Engineer: What is the target, and where does the binder sit on it?

Analyst: It is a bacterial acylphosphatase. The site spans helices and neighbouring loops, mixing hydrophobic side chains with arginines and accessible backbone.

Engineer: The target sequence is: MRSSKIRVHAVYRGRIQGVGFRFTAQRYANEIGVTGYVKNLWSGQVEIVAEGEREKVETFLEKIKNGLLSRYIDDVETHYSEYTGAFRDFHVRF

The starting design, an 83-residue minibinder, is: SIIEEIIEEIKKLMKKFMKSNDRKEMRKLLKEIQKLFNELIKEVEEEMEEERKEGGLSKKMEKTIEEVVELFKIMIFFEDLLQ

Predicted complex (target, then binder):
Amino acid sequence: MRSSKIRVHAVYRGRIQGVGFRFTAQRYANEIGVTGYVKNLWSGQVEIVAEGEREKVETFLEKIKNGLLSRYIDDVETHYSEYTGAFRDFHVRF
Amino acid sequence: SIIEEIIEEIKKLMKKFMKSNDRKEMRKLLKEIQKLFNELIKEVEEEMEEERKEGGLSKKMEKTIEEVVELFKIMIFFEDLLQ
Repeated sequence: MRSSKIRVHAVYRGRIQGVGFRFTAQRYANEIGVTGYVKNLWSGQVEIVAEGEREKVETFLEKIKNGLLSRYIDDVETHYSEYTGAFRDFHVRF
Repeated sequence: SIIEEIIEEIKKLMKKFMKSNDRKEMRKLLKEIQKLFNELIKEVEEEMEEERKEGGLSKKMEKTIEEVVELFKIMIFFEDLLQ
């Protein structure tokens, strides 16, 4: 049967570094139950990789879109791919 | 309000952090501040959801979000000091 788990790679643009974006993303991930990481990029963008059940990954992305810091997000580029199982938690990566 | 009360408590703990010379005390204070931020985010997002149902975020809520972000900047600075 086809796996219901997926992976997403999302890159956020905006005034989002240094405003609590990584703290907030980790909070949402832990509440919803997705694994992966959030990382500040040198470009000023923020990278998120998330894995889990499709519905949970989509809920996670919607929480970010509609959350506390949504007004600070100008743009997001997303790419979905096959679940890898590479993560045991959701962590802040440096 | 609950939001204002949490913000004021965070500010009190931040003042104690700034006055402390004891790294163990500072780490303890930072953990308390982080816990209060979790509560603050929850309360603010619940209020945001209610305001969106009523036609959009108020100017008061927009100012509250800006204040929370400024407090985040201070917390990040404290985290960096204790690296």

Analyst: The binder's second helix lies against target Phe23, Arg27, Tyr28 and Leu68, while its third reaches target Val19, Arg71 and Tyr72. All structures and binding effects here are computed and would need checking by experiment.

Engineer: What does Ile41Pro + Glu45Pro do in the second helix?

Analyst: It is a far poorer predicted binder and is dropped. Binder Ile41 originally rests against target Phe23 and Arg27, while binder Glu45 forms a salt bridge with Arg27 and hydrogen bonds to target Tyr28 and the Leu68 backbone. The variant cannot be placed reliably. Proline lacks the amide hydrogen a helix needs, so the helix itself may be disrupted.

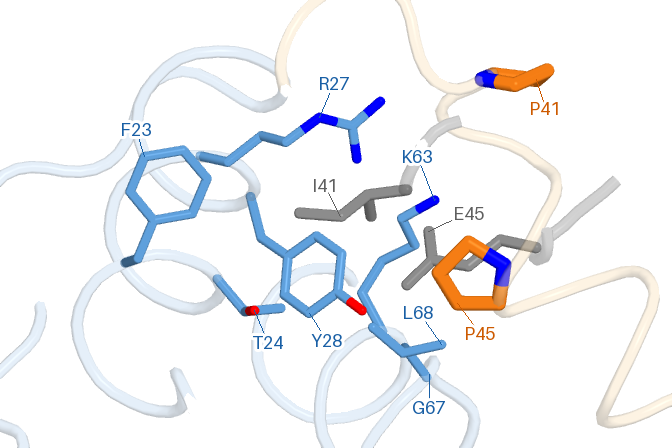
Ile41Pro + Glu45Pro is laid onto the earlier pose near target Phe23, Arg27, Tyr28 and Leu68, with old side chains gray, new ones orange and target residues blue. Throughout, dashed lines are the polar contacts of just the one model drawn; the text follows the consensus of the predictions, so the two can differ.

Engineer: And Phe72Leu, in the third helix?

Analyst: It comes out ahead in the prediction and becomes the working design. Phenylalanine touches target Val19, Gly20 and Phe23; leucine keeps Gly20 and Phe23. Binder Glu62 gains a salt bridge to target Arg71, though binder Phe37 leaves Phe23. The smaller side chain may let the helices settle differently.

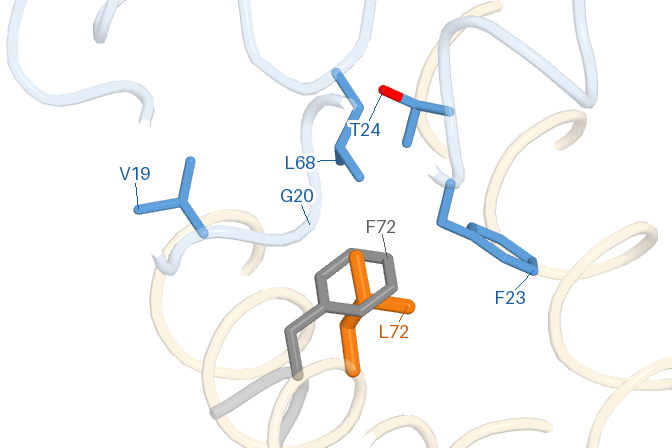
Phe72Leu is shown beside target Val19, Gly20 and Phe23.

Engineer: What about Asn38Glu, in the second helix?

Analyst: Predicted binding is essentially unchanged, so asparagine stays. Its backbone hydrogen bond to target Arg27 gives way to simple packing, and binder Glu45 loses its salt bridge to that arginine. The added charge finds no ionic partner on the target.

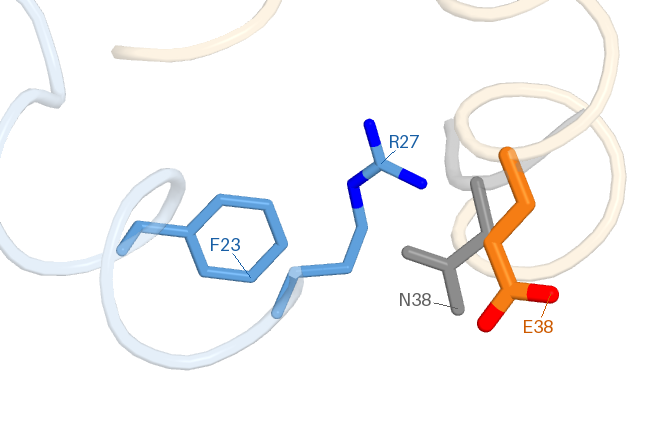
Asn38Glu appears with target Phe23 and Arg27.

Engineer: How does Arg52Leu + Ile76Asn fare?

Analyst: It is predicted to diminish binding and is set aside. Binder Arg52, in the second helix, hydrogen bonds to target Ser70 and the Asn66 backbone, whereas leucine makes no lasting contact. In the third helix, Asn76 gains a hydrogen bond to target Arg22. The lost arginine bonds may outweigh that gain, but the changes are not separated.

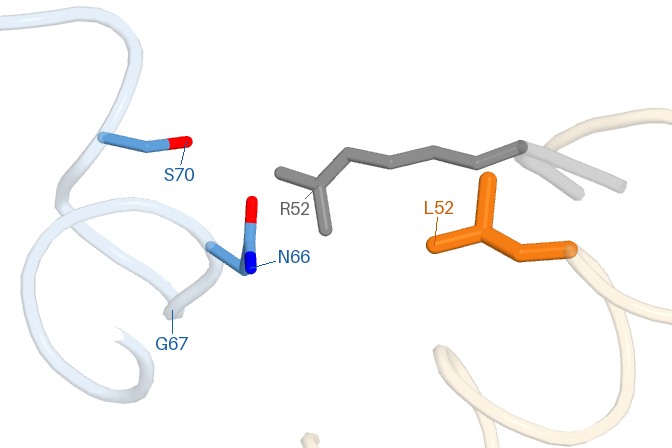
Arg52Leu is shown near target Asn66, Gly67 and Ser70.

Engineer: What happens with Asn38Gln + Glu45Asp?

Analyst: The predicted effect is positive, and both changes are carried forward. Binder Gln38 lies against target Arg27. The shorter Asp45 gives up salt bridges to target Arg27 and Lys63 but keeps the hydrogen bonds to Tyr28 and the Leu68 backbone. Binder Gln34 and Phe37 now meet target Phe23, and binder Ile41 meets target Thr24. The helix may sit better, though neither change can take sole credit.

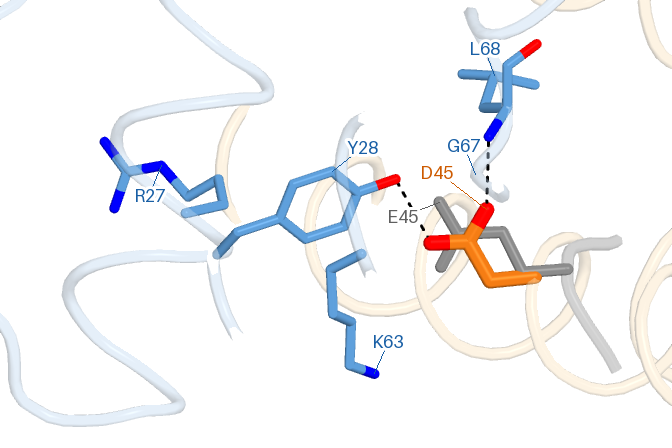
Glu45Asp appears among target Arg27, Tyr28, Lys63 and Leu68.

Engineer: And Met48Ser + Val68Trp?

Analyst: That variant comes out far behind in the prediction and is discarded. Binder Met48 and Val68 flank target Leu68 from the second and third helices. With the changes, no dependable bound arrangement emerges. Serine plausibly removes hydrophobic cover while tryptophan crowds the space.

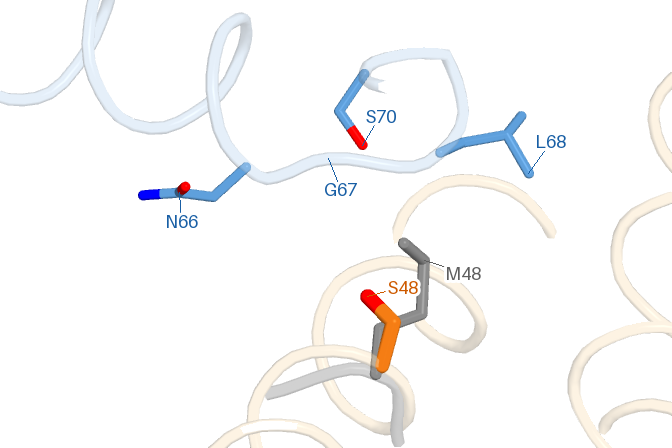
Met48Ser is laid onto the earlier pose beside target Gly67 and Leu68.

Engineer: What does Met48Gln + Glu62Leu give?

Analyst: A poorer predicted binder, so neither change stays. Glutamine hydrogen bonds to the target Gly67 backbone but loses methionine's contact with target Leu68. In the third helix, leucine only grazes target Arg71, where glutamate makes a salt bridge. Either loss could be responsible.

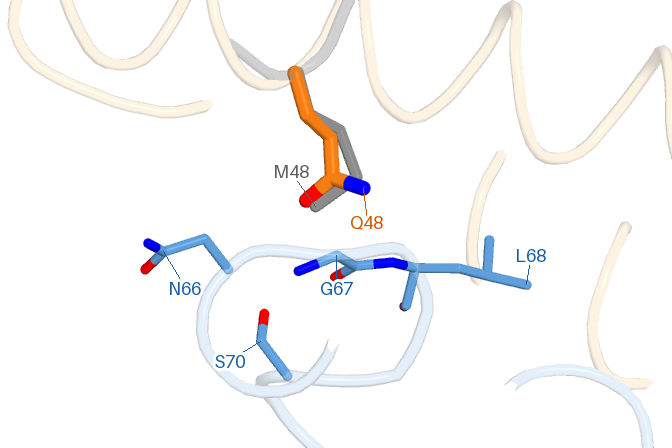
Met48Gln is shown with target Gly67 and Leu68.

Engineer: Suppose position 45 alone reverts, with Asp45Glu?

Analyst: The predicted effect is negative, and aspartate remains. Glutamate keeps the hydrogen bonds and adds a salt bridge to target Lys63, but binder Ile41 loses target Thr24 and Tyr28. The longer side chain may gain reach at the expense of its neighbour's fit.

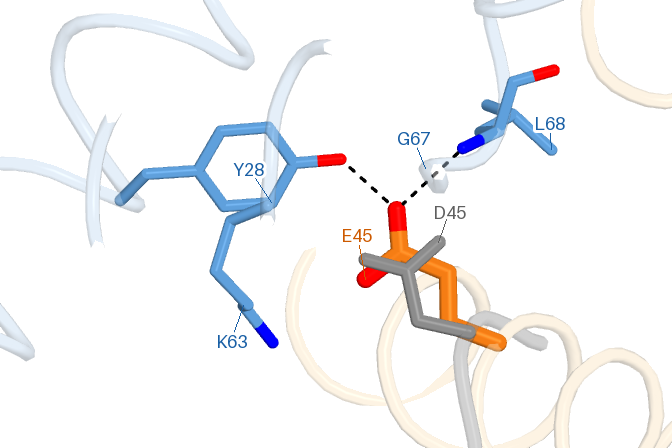
Asp45Glu appears beside target Tyr28, Lys63 and Leu68.

Engineer: How about Arg52Lys + Val68Phe?

Analyst: It is predicted to diminish binding sharply and is dropped. Lysine still bonds to the target Asn66 backbone but misses Ser70, which arginine's broader tip reaches. Phenylalanine touches target Leu69 as well as Leu68, while binder Glu62 loses its salt bridge. Added bulk may displace the third helix, though the blame cannot be divided.

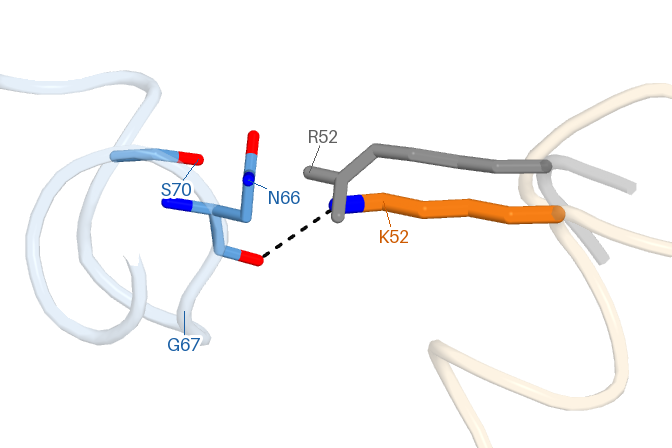
Arg52Lys is shown near target Asn66 and Ser70.

Engineer: What comes of Ile7Lys + Ile76Val?

Analyst: This is a better predicted binder and becomes the working design. Binder Ile76 only brushes the target loop from Gly18 to Gly20, whereas valine settles against Gly18, and binder Lys73 gains target Val19. Position 7, in the first helix, has no persistent target contact either way. A closer loop fit is plausible, but an indirect contribution from Lys7 is possible too.

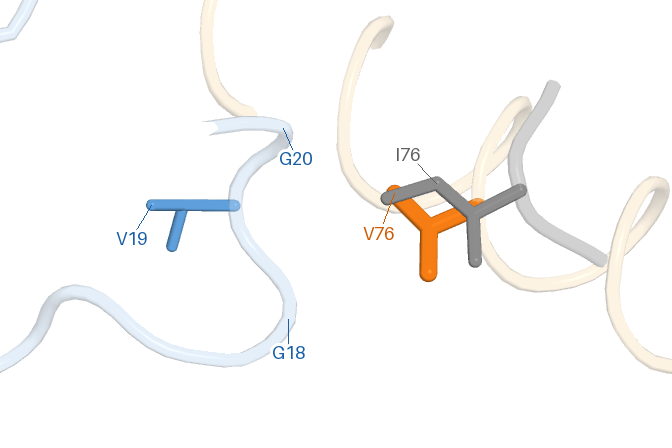
Ile76Val appears with target Gly18, Val19 and Gly20.

Engineer: And Glu66Asp, in the third helix?

Analyst: It is predicted to boost binding and is kept. Aspartate retains the salt bridge to target Arg71 and adds a hydrogen bond to target Tyr72. Binder Ile65 also gains contact with Arg71. The shorter side chain seems to place its carboxylate where it can serve both partners.

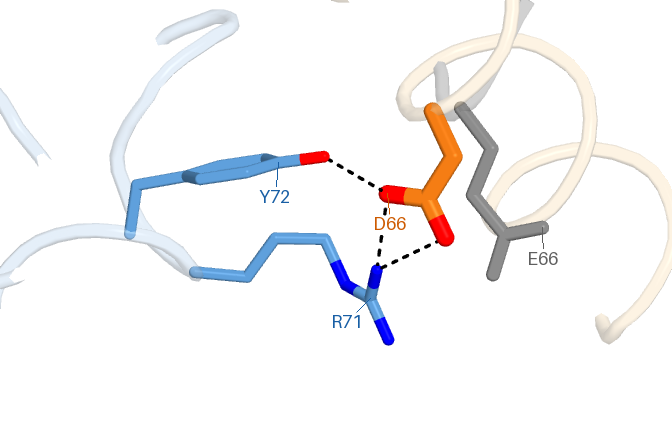
Glu66Asp is shown beside target Arg71 and Tyr72.

Engineer: What does Arg52Glu do?

Analyst: The predicted effect is strongly negative, so arginine stays. The hydrogen bonds to target Asn66 and Ser70 vanish, and binder Val44 and Ile65 lose target Leu68. Glutamate cannot donate hydrogen bonds as arginine does, which probably loosens this end of the interface.

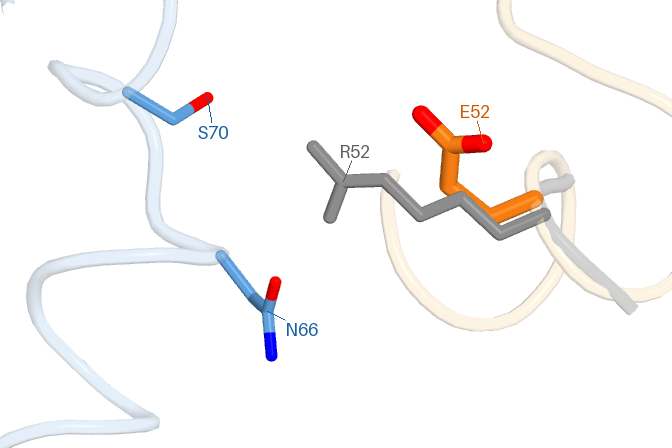
Arg52Glu appears near target Asn66 and Ser70.

Engineer: How does Asp45Glu behave in the present working design?

Analyst: It comes out about level in the prediction and is not adopted. Glutamate again reaches target Lys63 while binder Ile41 loses target Thr24 and Tyr28. Here the trade appears to balance, although the contacts do not clearly show why.

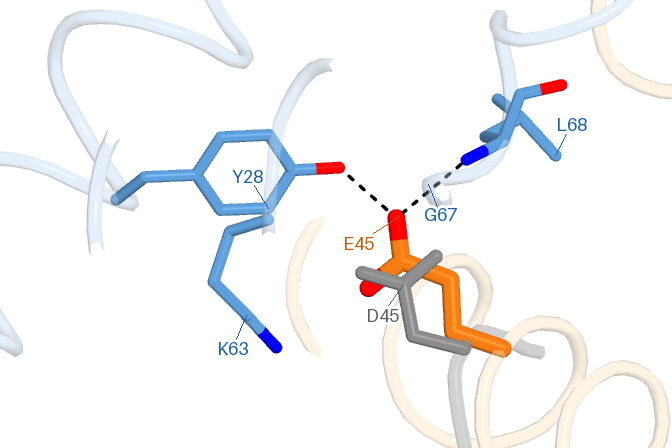
Asp45Glu is shown among target Tyr28, Lys63, Gly67 and Leu68.

Engineer: What about Gln38His + Met75Leu?

Analyst: The variant is a poorer predicted binder and is set aside. Histidine adds contact with target Phe23, but its hydrogen bond to target Arg27 runs through the binder backbone, and binder Ile41 loses target Thr24. Leu75, in the third helix, touches Phe23 as methionine does. Which change costs more is unclear.

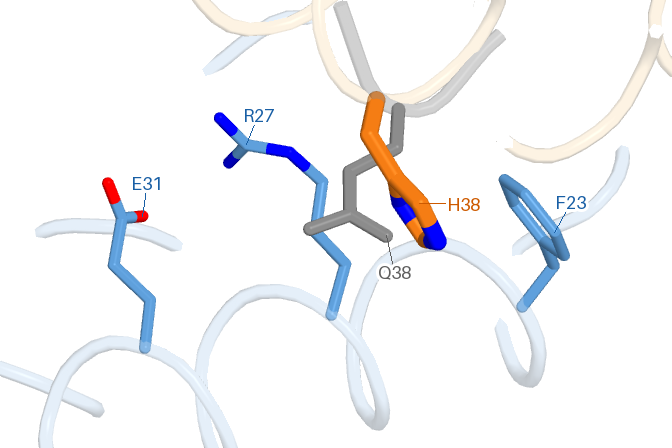
Gln38His appears with target Phe23, Arg27 and Glu31.

Engineer: And Glu62Gln + Glu79Trp, both in the third helix?

Analyst: Together they come out far behind in the prediction, and neither is kept. Neutral glutamine loses the salt bridge to target Arg71. Binder Glu79 only skims target Phe23, while tryptophan reaches target Val92. Binder Gln38 also loses its hydrogen bond to target Arg27. Lost charge pairing and new bulk may both contribute.

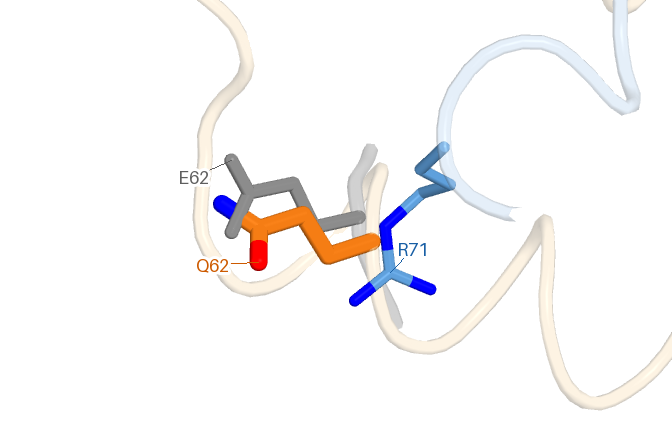
Glu62Gln is shown beside target Arg71.

Engineer: What happens with Asp66Leu + Met75Leu?

Analyst: It is a much poorer predicted binder, leaving the working design unchanged. Binder Leu66 can form neither the salt bridge to target Arg71 nor the hydrogen bond to target Tyr72, while binder Leu75 still meets target Phe23. That points toward position 66 without isolating it.

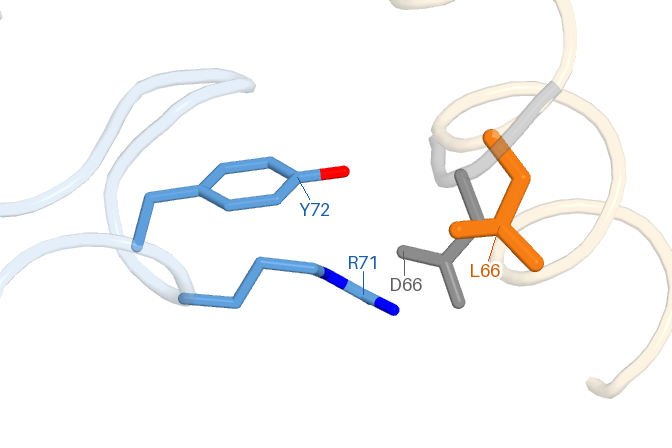
Asp66Leu appears with target Arg71 and Tyr72.

Engineer: How does Asp45Glu + Met75Leu fare?

Analyst: The pair is predicted to diminish binding and is dropped. Glutamate forms a salt bridge with target Arg27, but binder Gln38 loses its hydrogen bond there, and binder Ile41 again leaves target Thr24 and Tyr28. Leucine keeps the target Phe23 contact, though its branched shape could still matter.

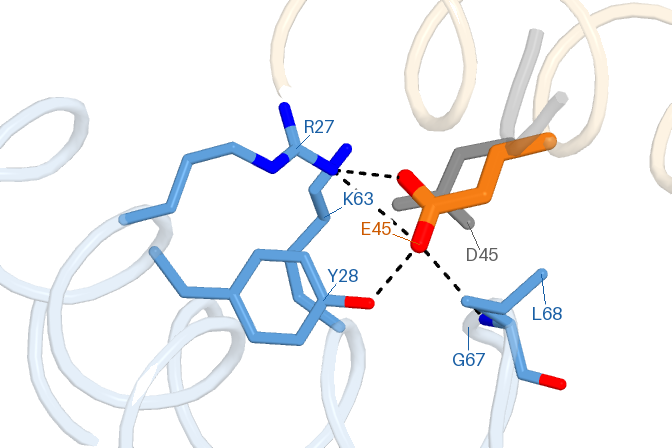
Asp45Glu is shown near target Arg27, Tyr28 and Leu68.

Engineer: What about Glu79Leu?

Analyst: The predicted effect is negative, so glutamate remains. Its glancing contact with target Phe23 disappears, and binder Ile41 loses target Thr24. These small differences do not readily explain the result.

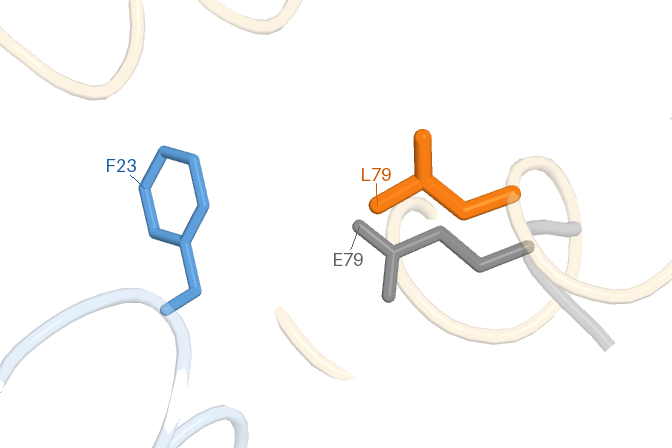
Glu79Leu appears with target Phe23.

Engineer: And Gln38His + Asp66Glu?

Analyst: It comes out behind in the prediction and is not kept. Histidine preserves a hydrogen bond to target Arg27. Glutamate holds the salt bridge to target Arg71 but loses target Tyr72, and binder Ile41 slips from target Thr24 and Leu68. This fits the earlier preference for aspartate, though histidine may contribute.

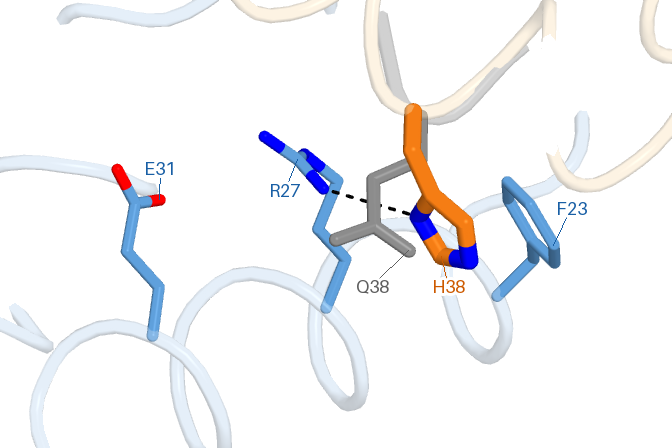
Gln38His is shown beside target Phe23, Arg27 and Glu31.

Engineer: Which design is best overall?

Analyst: The one carrying Ile7Lys + Asn38Gln + Glu45Asp + Glu66Asp + Phe72Leu + Ile76Val. It is a far better predicted binder than the start, with a confidently modelled interface. Its sequence is: SIIEEIKEEIKKLMKKFMKSNDRKEMRKLLKEIQKLFQELIKEVDEEMEEERKEGGLSKKMEKTIDEVVELLKIMVFFEDLLQ

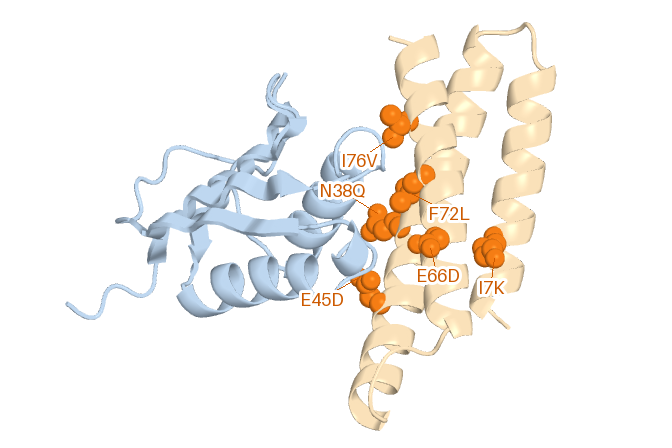
The final complex shows the target in pale blue and the binder in pale orange, with side chains that differ from the start as orange spheres.

Engineer: So what does this target want from a binder?

Analyst: The predictions favor hydrophobic cover for target Leu68, from binder Ile41, Val44, Met48, Ile65 and Val68, and for target Phe23, from binder Phe37, Ile41 and Met75. Near the target's Gly18 to Gly20 loop, they favor modest side chains: leucine at binder position 72 and, less certainly, valine at 76.

Around that core, they favor closely matched polar groups. Binder Arg52 serves target Asn66 and Ser70, while binder Glu62 and Asp66 pair with target Arg71, the aspartate also reaching target Tyr72. Binder Gln38 meets target Arg27, and binder Asp45 bonds to target Tyr28 and the Leu68 backbone, where returning to glutamate is at best neutral.

The predictions argue against reversing the charge at binder position 52 or putting leucine at 79. On the evidence of paired changes, they also disfavor prolines in the second helix, aromatics at 68, polar residues at 48, uncharged residues at 62 or 66, histidine at 38 and leucine at 75.